Scientist: How does a small protein hold on to a site that combines a strand's backbone polar groups, nonpolar side chains and charges of both signs? The target is a zinc finger ZPR1-type domain-containing protein.

Target sequence: MRKVIPGPCPTCNSEIEYVYTTENIPFFSDILIISAVCPSCGYKFTDTQMLKHGEPMRYVFRTSRQEDLSVRIVRSMSAAIEIPELGVRIDPGPTCQGFVSNIEGVLDRIVQAVGSAIIGGDDDERENARVLLEKIAQVKSGELPVTIILEDPSGNSAIVSDDAEKSTYTVEPEPDG

Starting minibinder: SGIITIVARFYDANGKLIRIFVFERPEDSDVWEKTPVPFDPDTITEAMLEKLFKEQNANEVIRINLGQ

Colleague: The binder's fourth strand pairs with a target strand, while its first two strands meet target helices. All structures and binding effects here are computed, not measured.

Scientist: Would you estimate that I18E strengthens, weakens or preserves binding?

Colleague: Preserves it, by this estimate. In the binder's second strand, Ile18 rests against target Glu125. Glutamate puts like charges together there, apparently at little cost. The starting design remains the incumbent, our best so far.

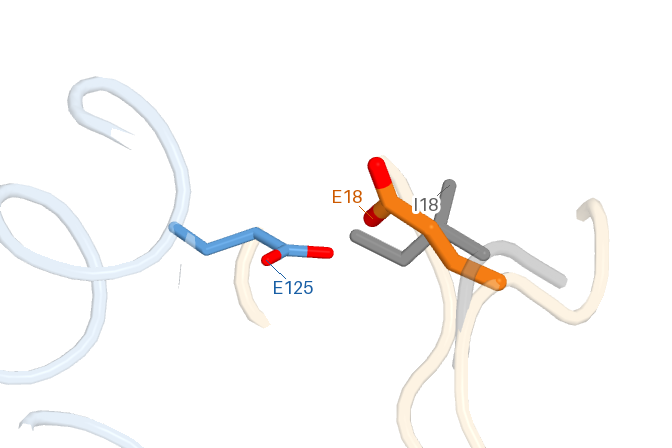
I18E beside target Glu125, with the old side chain gray, the new one orange and target residues blue. Dashes in these pictures mark polar contacts in a single prediction; the description keeps to bonds found in a majority of the models.

Scientist: How does S1A with Q68R look?

Colleague: Unremarkable, with predicted binding unchanged. The binder's first residue only grazes the target either way. At the other end, Arg68 keeps Gln68's contact with target Gly87 and trades packing against Leu86 for a hydrogen bond to Pro84's backbone. Neither mutation is kept.

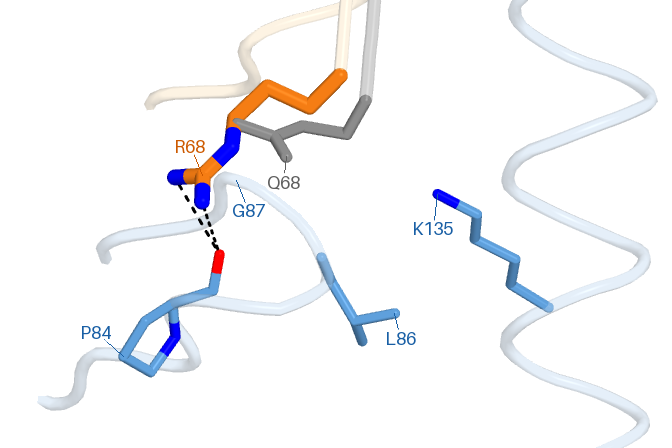
Q68R with target Pro84, Leu86 and Gly87.

Scientist: Is N65R worth synthesizing for tighter binding?

Colleague: Likely so: predicted binding improves, and it becomes the incumbent. Both residues pair their fourth-strand backbone with target Gly87 and pack against it. Binder Phe53 gains contact with target Pro94, but that also happens in the previous, neutral design, so the contacts leave this gain unexplained.

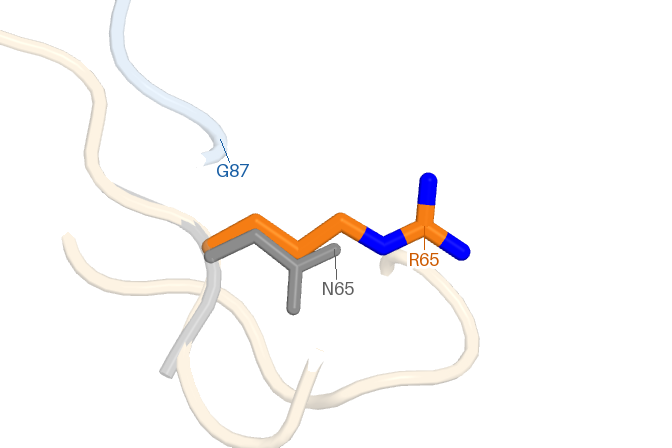
N65R beside target Gly87.

Scientist: Label K34H with R63P as gain, loss or neutral.

Colleague: A large predicted loss, with no reliable placement on the target. Binder Lys34, in the third strand, normally hydrogen-bonds to target Ser116's backbone. Binder Arg63 pairs with target Arg89's backbone and forms a salt bridge with Asp91. Proline lacks an amide hydrogen and could disrupt that pairing, though either mutation may contribute.

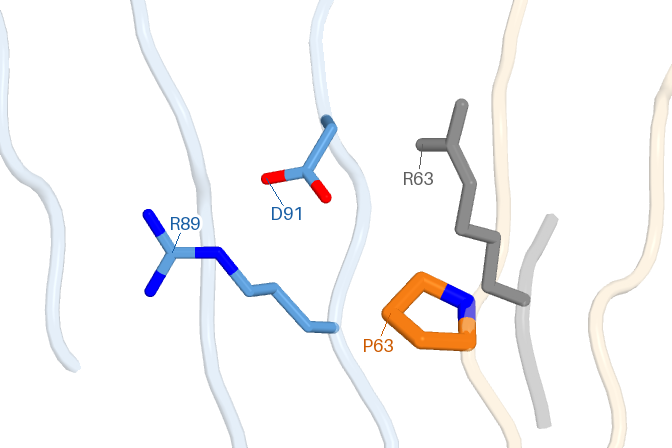
R63P with target Arg89 and Asp91.

Scientist: What is your best estimate for E60R?

Colleague: Binding is preserved, by this estimate. Glu60, in the binder's fourth strand, forms salt bridges with target Arg75 and Arg109. Arginine faces them with like charge, but retains contact with target Ile90 and adds Phe99. Extra packing may offset the repulsion. Glu60 stays.

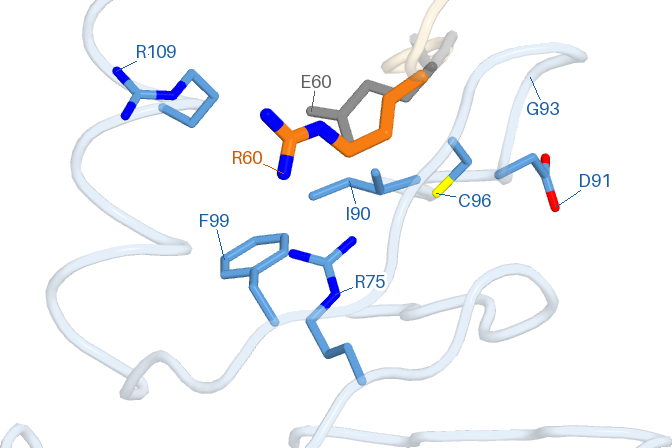
E60R among target Arg75, Ile90, Phe99 and Arg109.

Scientist: How does E27W look for binding?

Colleague: Unchanged, in the prediction. This binder loop position gives up a salt bridge with target Lys44, while tryptophan lies against both Lys44 and Val37, perhaps an even exchange. The incumbent stands.

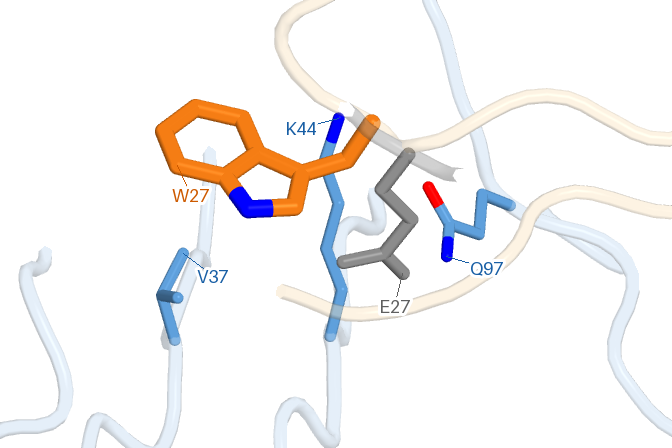
E27W near target Val37 and Lys44.

Scientist: Is the R63D design worth making?

Colleague: No, it is predicted to bind worse. Backbone pairing with target Arg89 survives, but the salt bridge to target Asp91 becomes an encounter between two negative charges, which plausibly explains the loss.

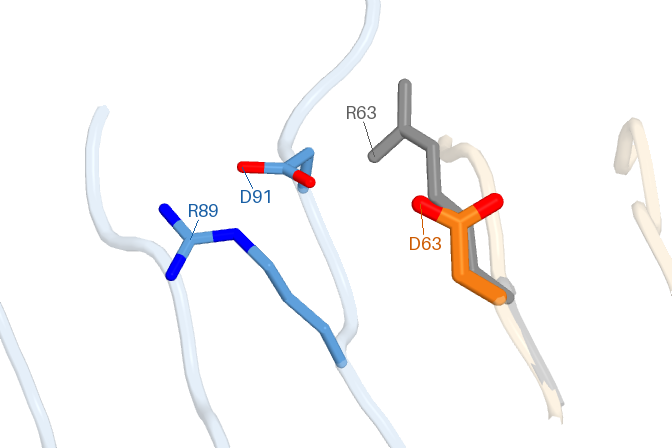
R63D with target Arg89 and Asp91.

Scientist: Gain, loss or neutral for N57Y with N59Q?

Colleague: Neutral, as modelled, so neither is retained. These binder loop positions keep their backbone hydrogen bonds to target Thr95, and position 59 still pairs with Gly93. Gln59 loses asparagine's side-chain bond to target Thr95 but touches Cys96. Reliance on backbone contacts may explain the tolerance.

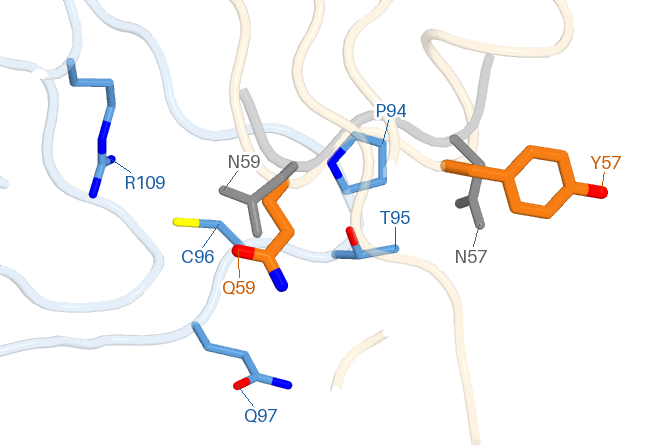
N57Y and N59Q near target Pro94, Thr95 and Cys96.

Scientist: Does W32D with I62D strengthen, weaken or preserve binding?

Colleague: Weakens it greatly, by this estimate, leaving no trustworthy bound arrangement. In the incumbent, loop residue Trp32 packs against and hydrogen-bonds to target Gln112, while fourth-strand Ile62 meets target Ile90. Burying a carboxylate beside Ile90 would probably be costly, but the two mutations' effects cannot be separated.

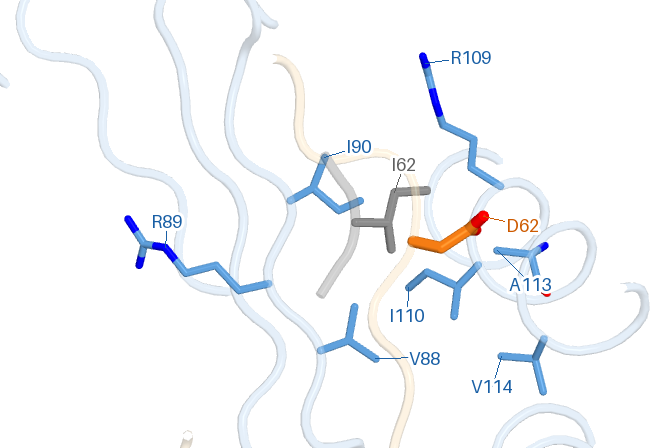
I62D laid onto the earlier design's pose, near target Val88, Ile90 and Ala113.

Scientist: How does I64Q look?

Colleague: Poor; predicted binding deteriorates sharply. Ile64 extends from the binder's fourth strand to target Val88 and Val114. Glutamine loses both contacts and hydrogen-bonds to target Leu86's backbone instead. A polar bond seems an inadequate replacement for nonpolar packing between the target's strand and helix.

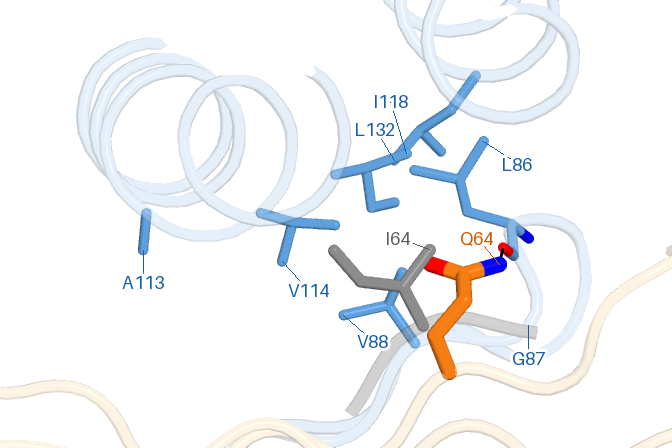
I64Q with target Leu86, Val88 and Val114.

Scientist: Would G67T be worth synthesizing?

Colleague: No, expect weaker binding. Gly67, in the binder's tail, just brushes target Asn128, and threonine finds no lasting contact. Glycine's backbone freedom might matter, but the contacts offer no clear cause.

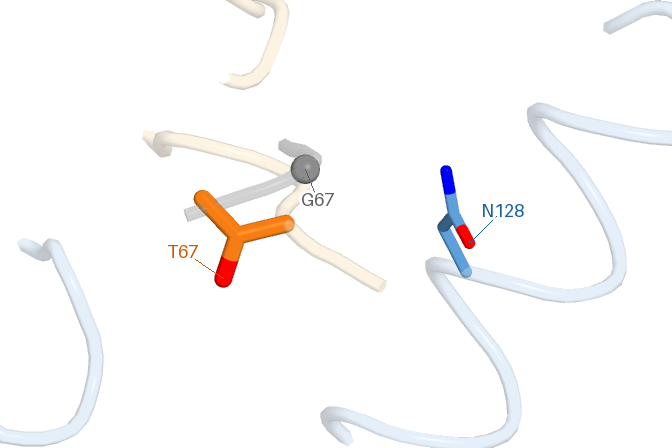
G67T near target Asn128.

Scientist: How would you label R19K?

Colleague: Neutral, by prediction. Lysine loses some packing but keeps this second-strand position's salt bridge with target Glu125, so either positive side chain appears to serve. Arg19 stays.

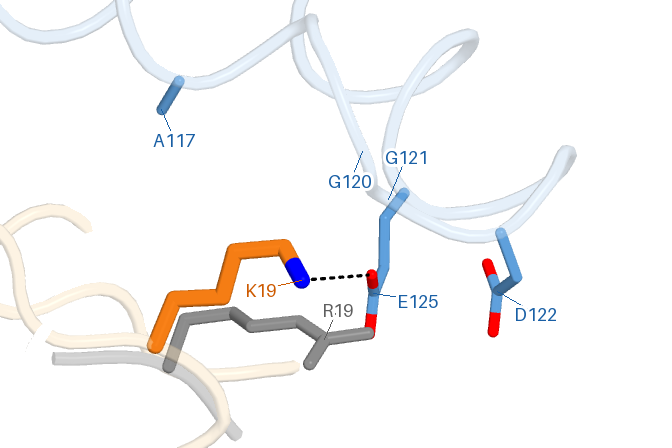
R19K with target Asp122 and Glu125.

Scientist: Your estimate for A58E?

Colleague: Computed binding holds steady. This binder loop residue keeps its backbone hydrogen bonds with target Thr95. Glutamate adds contact with target Pro94 while binder Phe53 loses it, possibly cancelling any benefit. Ala58 stays.

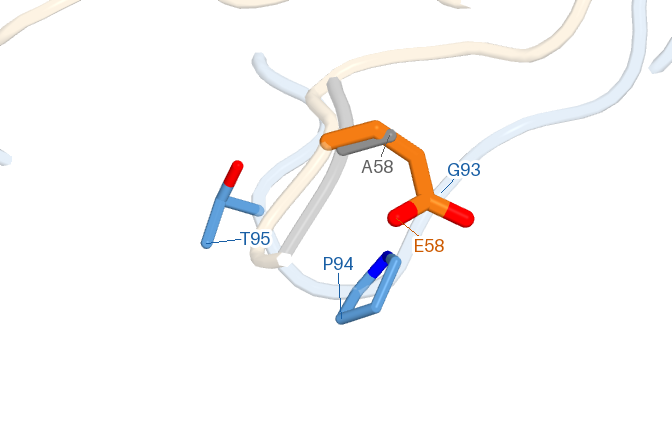
A58E beside target Gly93, Pro94 and Thr95.

Scientist: How does F23L look for binding?

Colleague: Promising: predicted binding improves. In the binder's second strand, Phe23 leans on target Ser116, whereas leucine meets Gln112 and Ala113. Binder Phe10 and Phe21 now reach Ser116, suggesting that the smaller side chain lets the sheet settle against the helix. F23L joins N65R in the incumbent.

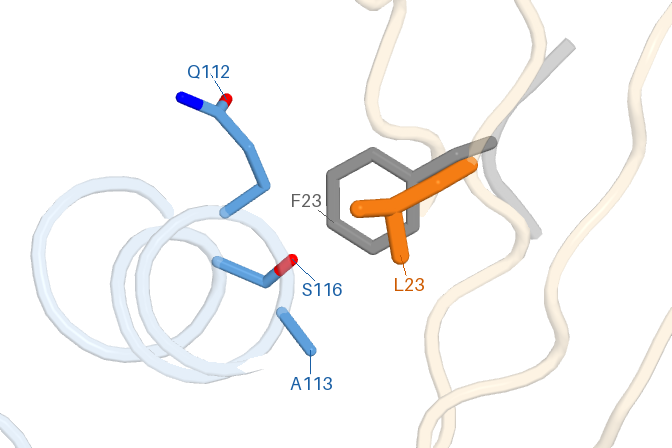
F23L with target Gln112, Ala113 and Ser116.

Scientist: Is I6T with R9L worth making?

Colleague: Yes, likely: it is predicted to bind better, and both mutations carry forward. They sit in the binder's first strand. Threonine gives up Ile6's contact with target Arg109, and position 9 has no persistent contact before or after. Binder Arg25 also ceases to sit near target Arg109, which might relieve repulsion, but neither mutation can be credited alone.

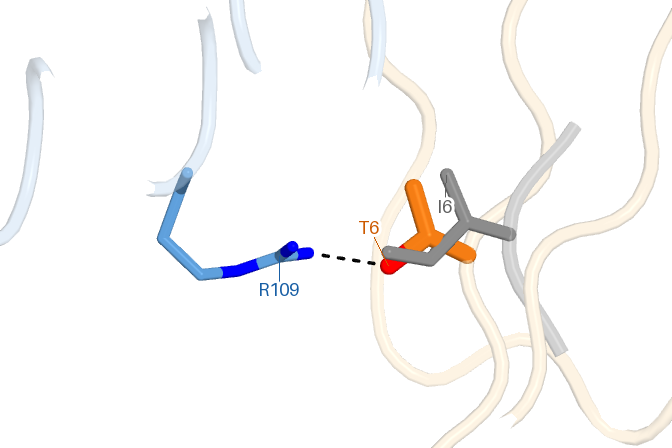
I6T near target Arg109.

Scientist: Is N59S a gain, a loss or neutral?

Colleague: Neutral, as computed. Serine drops the side-chain bond to target Thr95 but preserves the loop's backbone bonds to Gly93 and Thr95. As with glutamine, those seem sufficient. The incumbent keeps Asn59.

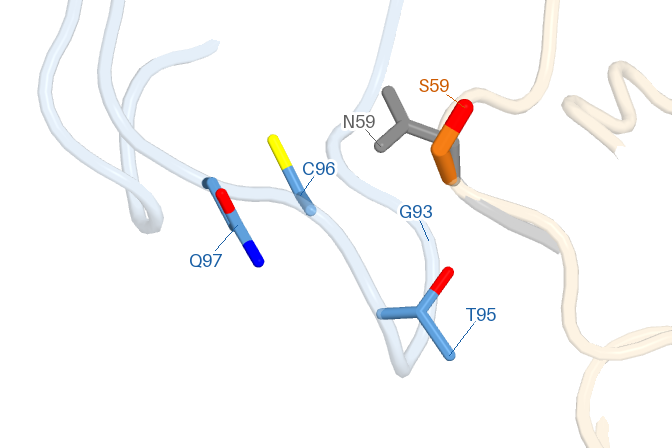
N59S with target Gly93 and Thr95.

Scientist: Would F10H strengthen, weaken or preserve binding?

Colleague: Preserve it, by this estimate. Phe10, in the binder's first strand, touches target Val114, Ser116 and Ala117. Histidine keeps the latter two and hydrogen-bonds to Ala113's backbone, perhaps compensating for the lost packing. It is not adopted.

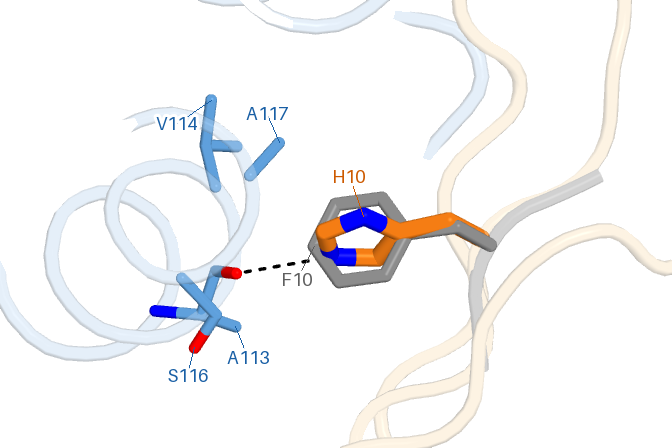
F10H among target Ala113, Val114, Ser116 and Ala117.

Scientist: Which design is best overall?

Colleague: The one carrying I6T, R9L, F23L and N65R, with a confidently modelled interface and far better predicted binding than the start.

Its sequence: SGIITTVALFYDANGKLIRIFVLERPEDSDVWEKTPVPFDPDTITEAMLEKLFKEQNANEVIRIRLGQ

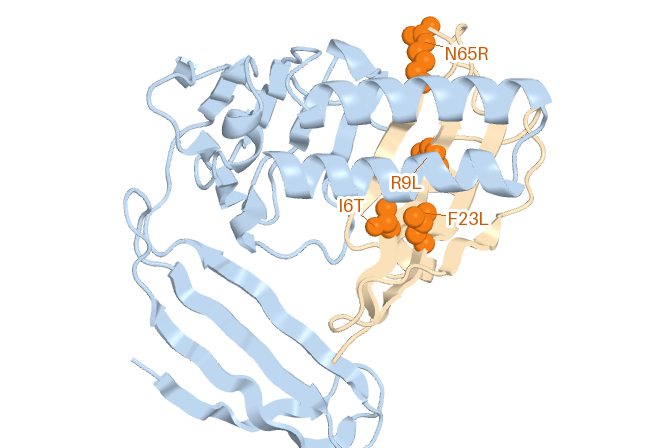
The final complex, with the target pale blue, the binder pale orange and side chains that differ from the start as orange spheres.

Scientist: What does this target want from a binder?

Colleague: The predictions favor a strand whose backbone at binder positions 61, 63 and 65 pairs with target Asp91, Arg89 and Gly87. Along it they favor nonpolar Ile64 against target Val88 and Val114, probably nonpolar Ile62 against target Ile90, and positive Arg63 opposite target Asp91. Arginine is also preferred to asparagine at binder position 65, for unclear reasons.

Against the target helix, they favor leucine over phenylalanine at binder position 23 and accept either ring tried at 10, while Thr6 and Leu9 help as a pair. The binder loop at 57 to 59 holds target Thr95 mainly through its backbone and tolerates several side chains. Charge appears negotiable at binder positions 18, 27 and 60, so a salt bridge alone does not mark a residue as essential.

In the binder, the predictions argue against polar glutamine at 64, aspartate at 63 and threonine at 67. Proline at 63 and aspartate at 62 also look risky, though each appears only alongside another mutation.